Biochemist: Which surface does this binder cover? The target is a nucleotidyltransferase family protein from Alphaproteobacteria.

Target sequence: MMITNEPLIRSFLMLSDALVATSDDWWVIGSAAVALHGGQVGHLKDIDVLMSARDADALIKQVGATRGEPDRSEQFRSQVFGVWNAPPVPVEVFGGFRLATDDGWKDVAFSSREAVKIGAATLFIPSKSDLIAVLHTFGRPKDLGRAALLVG

Starting minibinder, 74 residues: SPISFKELEDIILYKILKYFKEKKPSKEDKKDFEIIFNAFDEAEDKFSNDEEAIEYFYKRLKENGVDIKKYLTN

Modelled complex:
């Protein structure tokens, strides 16, 4: 893993520390997960974290994150949404996350969870194949581009 | 009528991905794609004005020696 961006590393450390007491599995997803798999991504505007609704609610309270209304798009929904701006790279928290599919709305459930060490931080991401699959489910040109970066 | 930066990004990404689907991309093609994708992200992050973002995008491609026309002639 070749992540050397100090604001990003510090943000991962803060995230890892805040999530030590979660009840359920969690994952970094989106462009940050692509980067953690060794993909070459540009600027990371935020770190997207998928977690259970109960853990997201607890995290928002624990760190004083800004609770927002979950975005209701044609492609995804969540039960809980929050933005944690204290890290240099903000963390977006998605609790109870669902994706639109040809078969209707589906809970995001990864069968995989890979640990990645960044300094003292331990972060969890889906496998490459699970991450590629969810990006194809999103299906926007940019999501397909992210998936292509992973195939490498 | 003028195209937005988002519309340009979607069109270019669609054409490159179609190029890759129709032709097995070389190592150089994959490196070009990384540069192109990152240039889109950089431009989007730095500029809210479409003309400035488009200008920045093409400048970054030129600086990195990427000829995007190769991928757009399908």
């Amino acid at each position: 893993m070749m992540i050397t961006n100090e604001p990003l590393i510090r943000s991962f450390l803060m995230l890892s520390d805040a999530l030590v007491a979660t009840s359920d599995d969690w994952w970094v997803i989106g462009s940050a997960a692509v980067a953690l798999h060794g993909g070459q991504v540009g600027h990371l505007k935020d770190i997207d974290v998928l977690m259970s609704a109960r853990d997201a609610d607890a995290l928002i309270k624990q760190v004083g994150a800004t609770r927002g209304e979950p975005d209701r798009s044609e492609q995804f929904r969540s039960q809980v949404f929050g933005v944690w701006n204290a890290p240099p790279v903000p963390v977006e928290v998605f609790g109870g996350f669902r994706l639109a599919t040809d078969d209707g709305w589906k809970d995001v459930a990864f069968s995989s969870r890979e640990a990645v060490k960044i300094g003292a931080a331990t972060l969890f991401i889906p496998s490459k194949s699970d991450l590629i699959a969810v990006l194809h489910t999103f299906g926007r040109p940019k999501d397909l581009g992210r998936a292509a970066l992973l195939v490498g | 009528s003028p195209i937005s930066f988002k519309e340009l990004e979607d069109i270019i990404l669609y054409k490159i991905l179609k190029y890759f689907k129709e032709k097995k991309p070389s190592k150089e093609d994959k490196k070009d794609f990384e540069i192109i994708f990152n240039a889109f992200d950089e431009a989007e992050d730095k500029f809210s004005n479409d003309e400035e973002a488009i200008e920045y995008f093409y400048k970054r491609l030129k600086e990195n020696g990427v000829d995007i026309k190769k991928y757009l002639t399908n």

Structural biologist: It covers a helical stretch, P141 to L149, and a loop running from Q40 to K45. The binder's first helix meets the helical stretch, and its second spans both. Every structure and outcome here is a computed prediction, with no laboratory measurement behind it. We compare each design with the best so far, the reference.

Biochemist: Is E34P+E44Y predicted to strengthen or weaken the complex?

Structural biologist: To weaken it greatly. In the starting binder, E34 rests against target Q40 and L149, and E44 forms salt bridges with target K45 and K142. The variant cannot be placed reliably. Proline may disrupt the second helix and tyrosine removes a charge, so either could be responsible.

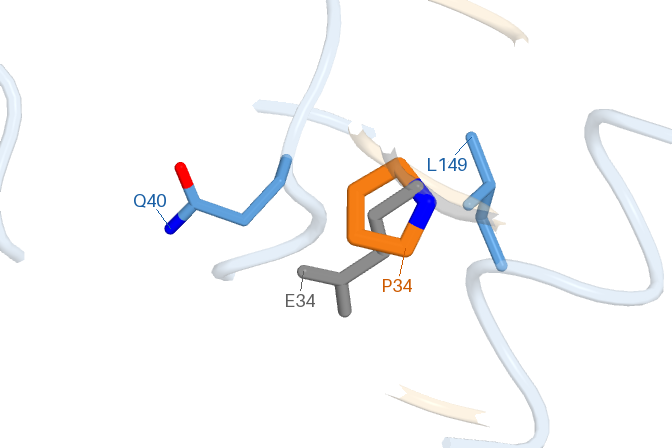
E34P overlaid on the reference pose near target Q40 and L149, with the old side chain gray, the new one orange and target residues blue. Dashes in these pictures mark polar contacts in a single prediction; the text counts only contacts that most of the models share.

Biochemist: How does predicted binding shift, if at all, with E44K?

Structural biologist: Sharply downward, with no dependable binding mode left. An acid that paired with target K45 and K142 becomes another lysine, presumably turning attraction into repulsion.

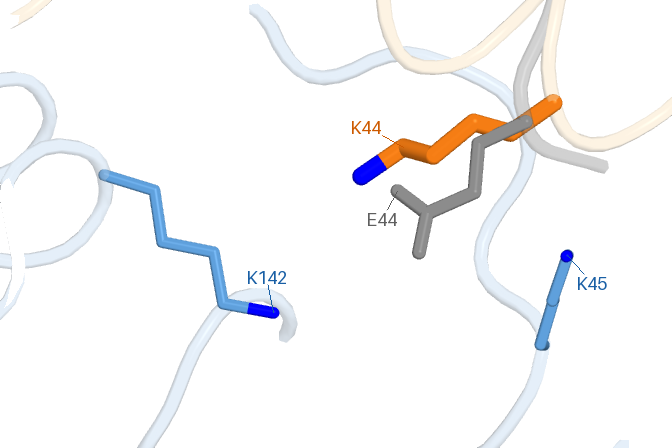
E44K with target K45 and K142.

Biochemist: Does the model say E34D+N38L favours or disfavours binding?

Structural biologist: It strongly disfavours it, and the binder's position becomes uncertain. Binder N38 touches target V41 and G42 and hydrogen-bonds to the G42 backbone, which a leucine side chain cannot do. Aspartate also shortens the reach toward Q40 and L149. The effects can't be separated.

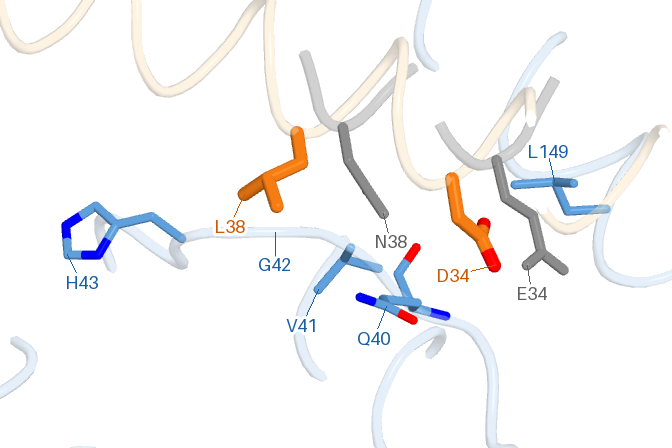
E34D+N38L with target Q40, V41, G42, H43 and L149.

Biochemist: Judge N38G+D41E: does predicted binding drop?

Structural biologist: No, it climbs a long way, and this becomes the reference. Binder E41 keeps the aspartate's salt bridge to target K142 and adds contact with H43. G38 gives up the hydrogen bond to G42 and only grazes V41 and H43. Perhaps the longer acid spans the site better while glycine leaves room for the target's loop, but neither substitution can be credited alone.

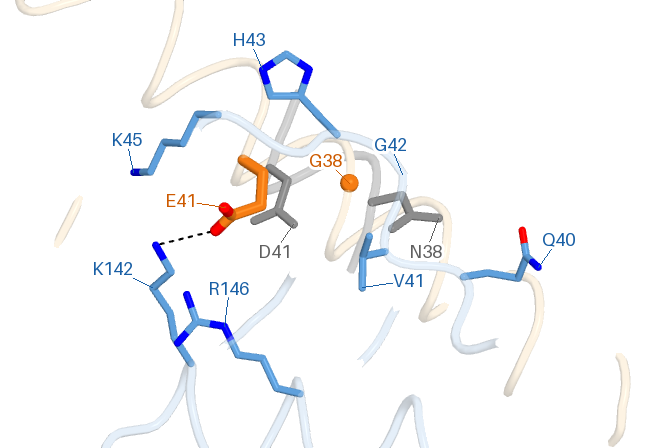
N38G+D41E with target V41, G42, H43 and K142 among the surrounding residues.

Biochemist: Tighter or looser predicted binding after E34G+F37W?

Structural biologist: Much looser. Binder F37 lies against target K142, G145, R146 and L149; tryptophan keeps those neighbours and adds V41. Meanwhile, position 34 goes from resting on Q40 to brushing Q40 and L149. The larger ring may fit awkwardly, or another glycine may destabilize the helix, but the contacts don't settle it.

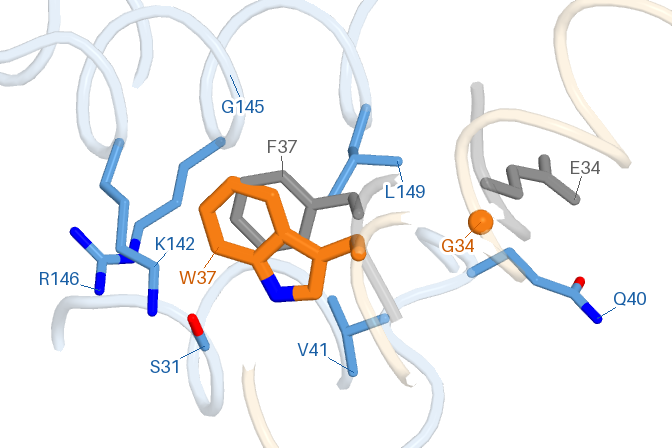
E34G+F37W with target Q40, V41, K142, G145, R146 and L149.

Biochemist: Would one expect D10I to bind less well than the reference?

Structural biologist: Yes, far weaker binding is expected, and no convincing arrangement emerges. Binder D10, in the first helix, touches target P141. Isoleucine would seem a reasonable neighbour for proline, so that contact doesn't explain the result. Losing negative charge near a basic surface might matter.

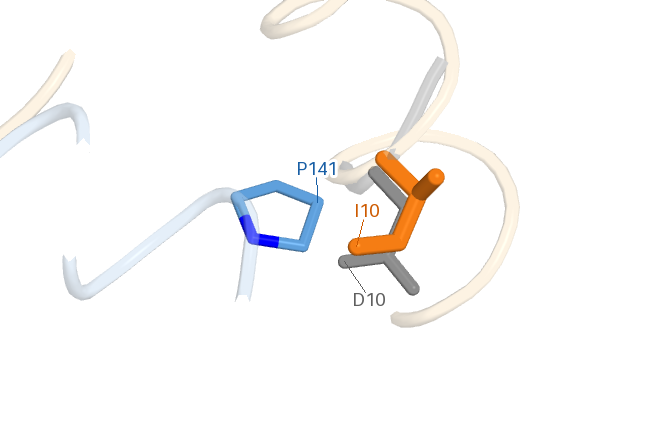
D10I overlaid on the reference pose beside target P141.

Biochemist: Does E44H strengthen or weaken the modelled complex?

Structural biologist: It weakens it severely, leaving the docking unresolved. Histidine is mostly neutral and cannot replace glutamate's salt bridges to target K45 and K142. Together with E44K, this suggests that the position needs its negative charge, and that merely avoiding a positive one isn't enough.

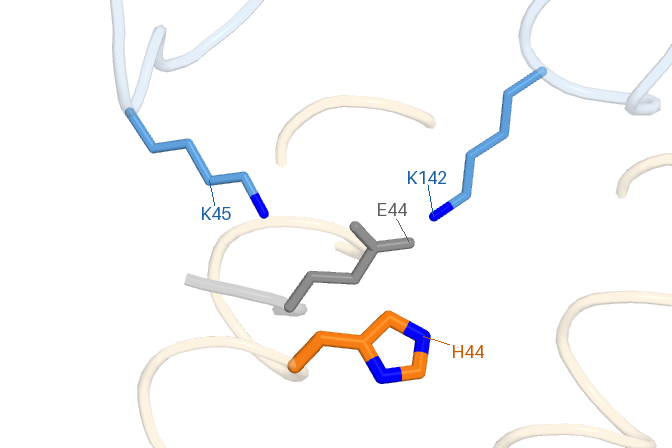
E44H with target K45 and K142.

Biochemist: Which way, if any, does F37K move predicted binding?

Structural biologist: Steeply down, with no trustworthy placement. Phenylalanine covers target G145, whose lack of a side chain lets a flat ring approach the helix, and meets L149, K142 and R146. Lysine probably loses that fit while bringing positive charge toward basic residues.

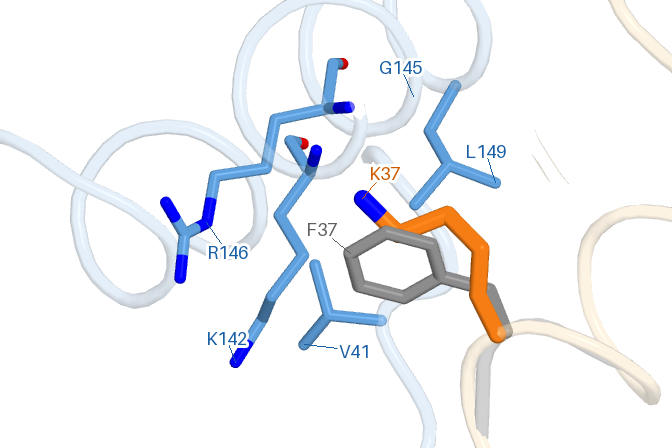
F37K overlaid on the reference pose near target V41, K142, G145, R146 and L149.

Biochemist: Is E34S predicted to favour or disfavour binding?

Structural biologist: To favour it, so it joins N38G+D41E in the reference. Binder E34 simply leans against target Q40, whereas serine keeps that contact and hydrogen-bonds to the Q40 backbone. A short side chain with a hydroxyl seems well suited to this close approach to the loop.

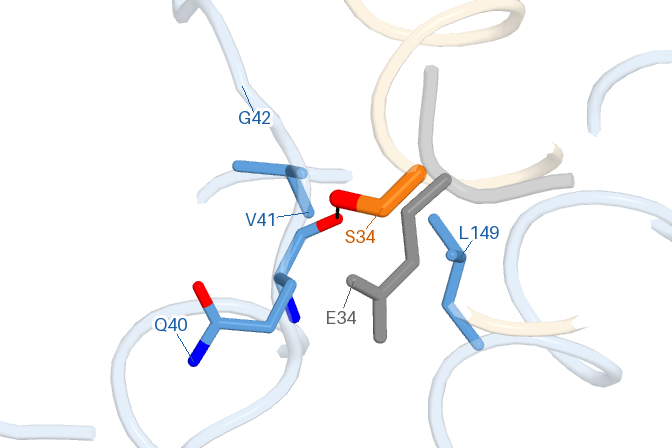
E34S with target Q40, V41, G42 and L149.

Biochemist: What about L17F+F37T: does modelled binding fall?

Structural biologist: Yes, heavily, and the model can't settle on a complex. Binder L17 sits against target L144 and G145, where phenylalanine could be too bulky. Threonine at 37 cannot cover what the ring did and suits a helix less well. That alone might suffice, so we learn little about position 17.

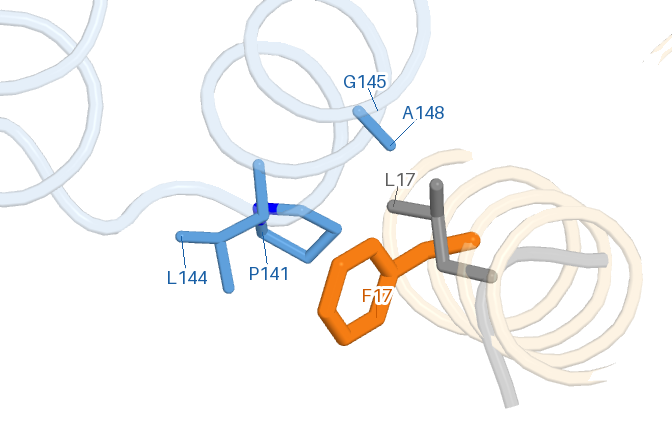
L17F with target P141, L144, G145 and A148.

Biochemist: Is D10T+S34L expected to bind more tightly or more loosely?

Structural biologist: Far more loosely, without a credible docking. Leucine lacks the hydroxyl for serine's hydrogen bond to target Q40, and threonine removes the acid beside target P141, as isoleucine did. Both losses could contribute.

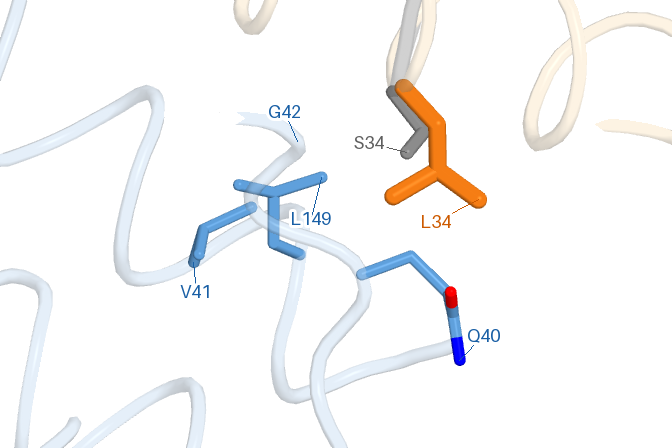
S34L overlaid on the reference pose near target Q40, V41, G42 and L149.

Biochemist: Should we anticipate weaker binding from F33L+E44R?

Structural biologist: Yes, much weaker is the prediction, and the interface is left undefined. Binder F33 lies over target G145 and L149, and leucine offers less surface. Arginine reverses the charge facing K45 and K142, which, given E44K, could account for the result by itself.

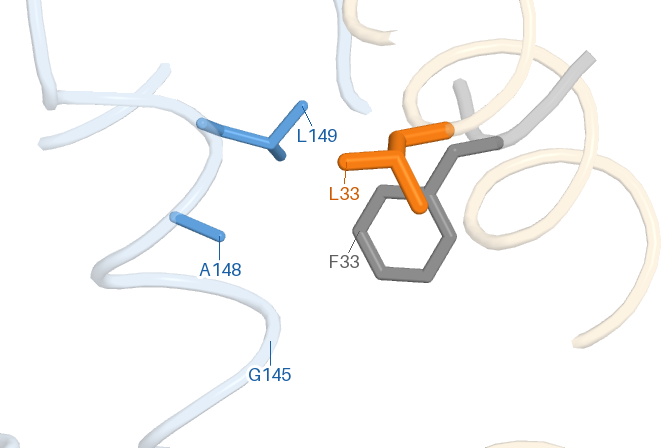
F33L with target G145, A148 and L149.

Biochemist: Does E9W+E44M make the predicted complex stronger or weaker?

Structural biologist: Much weaker, and no arrangement is well supported. Binder E9 forms a salt bridge with target K142, and E44 with both K142 and K45. Neither replacement is charged, so these lysines lose acidic partners, although the share due to E9W is unknown.

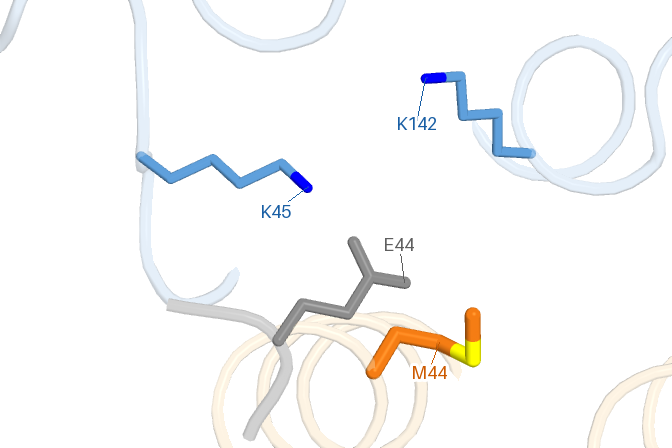
E44M with target K45 and K142.

Biochemist: Can you tell me how computed binding shifts with D10P+E41V?

Structural biologist: Far downward, with the binder's location in doubt. Valine cannot keep binder E41's salt bridge to target K142 and may not reach H43. Proline replaces the acid touching P141 and could distort the first helix. Either is a plausible cause.

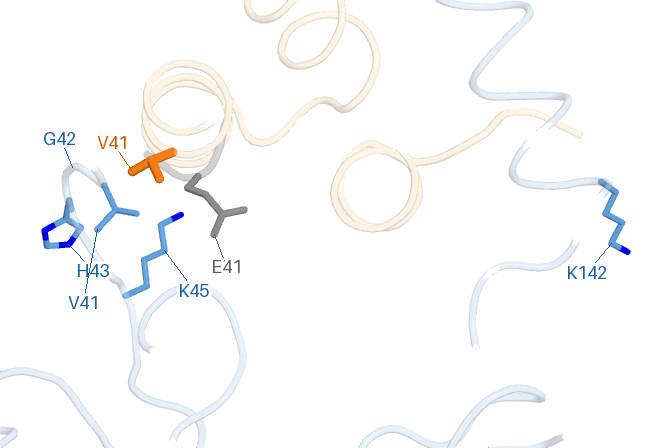
E41V with target V41, G42, H43, K45 and K142.

Biochemist: Comment on whether F37S+D45S favours binding in the model.

Structural biologist: It strongly disfavours it. Binder S37 makes no lasting contact where the ring lay. S45 still touches target K45 but lacks D45's hydrogen bond to H43. Elsewhere, binder K30 gains contact with L149 and a hydrogen bond to the V151 backbone, and S34 meets V41. However, the first helix loses the E9 salt bridge to K142, D10's contact with P141 and L17's with G145. The binder appears to shift, and the new contacts don't seem to compensate.

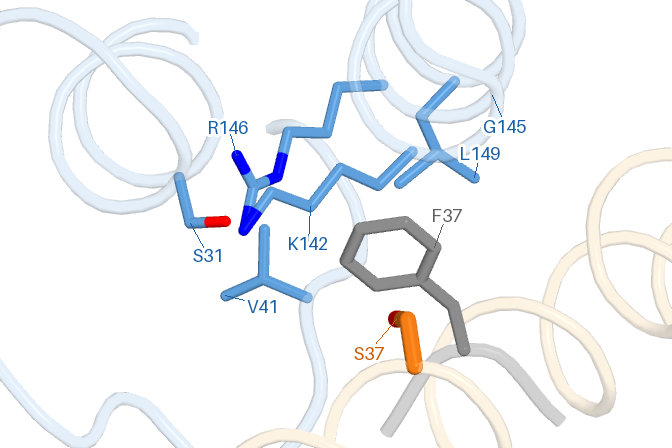
F37S with target K142, G145, R146 and L149 among the surrounding residues.

Biochemist: Does predicted binding drop with S34Q+F37E?

Structural biologist: Yes, drastically, and no reliable complex results. Glutamine may be too long to reproduce serine's hydrogen bond to target Q40. Glutamate at 37 might look attractive beside K142 and R146, but it gives up the ring covering G145 and L149. I can't divide the effect between them.

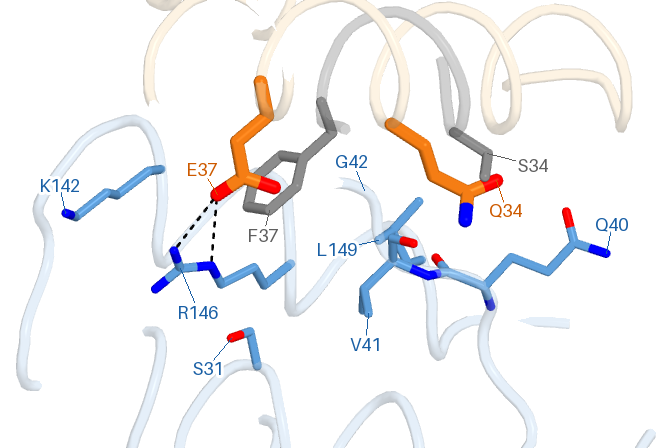
S34Q+F37E with target Q40, K142, R146 and L149 among the surrounding residues.

Biochemist: Tighter or looser with F33M, according to the model?

Structural biologist: Much looser, with no clear placement. Methionine is still hydrophobic, but it is flexible and lacks a flat face. The patch at target G145 and L149 apparently depends on phenylalanine's shape as well as its nonpolar character.

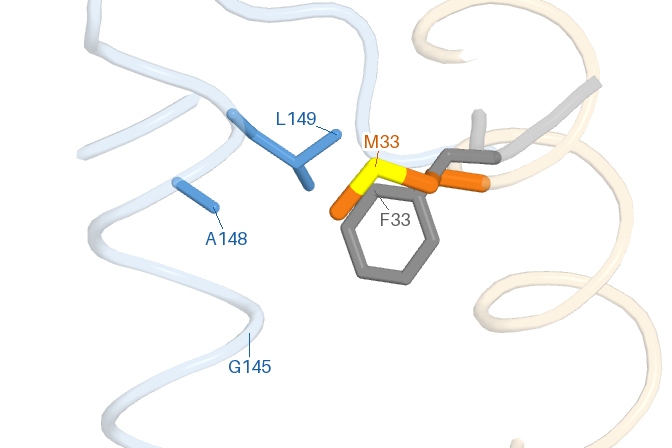
F33M with target G145, A148 and L149.

Biochemist: Which design comes out best overall?

Structural biologist: E34S+N38G+D41E, which is predicted to bind far better than the start, with a confidently modelled interface.

Final sequence: SPISFKELEDIILYKILKYFKEKKPSKEDKKDFSIIFGAFEEAEDKFSNDEEAIEYFYKRLKENGVDIKKYLTN

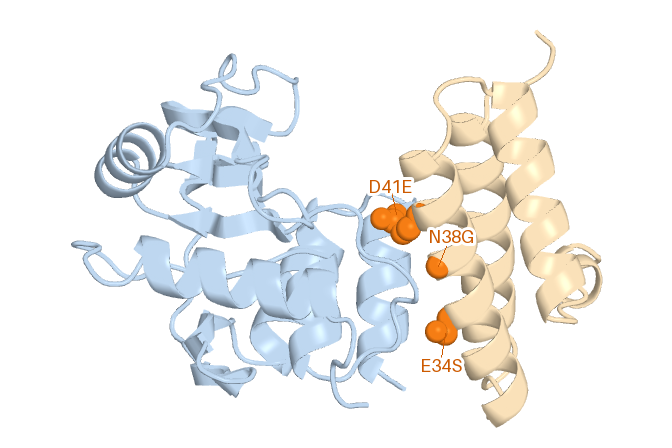
The final complex, with the target pale blue, the binder pale orange and side chains that differ from the start shown as orange spheres.

Biochemist: So what does this target want from a binder?

Structural biologist: The predictions favour a hydrophobic centre bordered by acids. Binder F33 and F37 cover the target helix around G145 and L149, supported by L13 and L17. Glutamates at 9, 41 and 44 pair with target K142, with E44 also engaging K45, and D10 sits beside P141.

Along the target's loop, they favour serine at 34 for the Q40 backbone, and glycine at 38 together with glutamate at 41. Binder E41, E42 and D45 all meet target H43.

They argue against neutralizing or reversing E44, putting isoleucine at 10, or exchanging the phenylalanines for flexible or charged residues. Prolines in the helices and other replacements at 37 also fare poorly, though only in combination, so that evidence is less direct.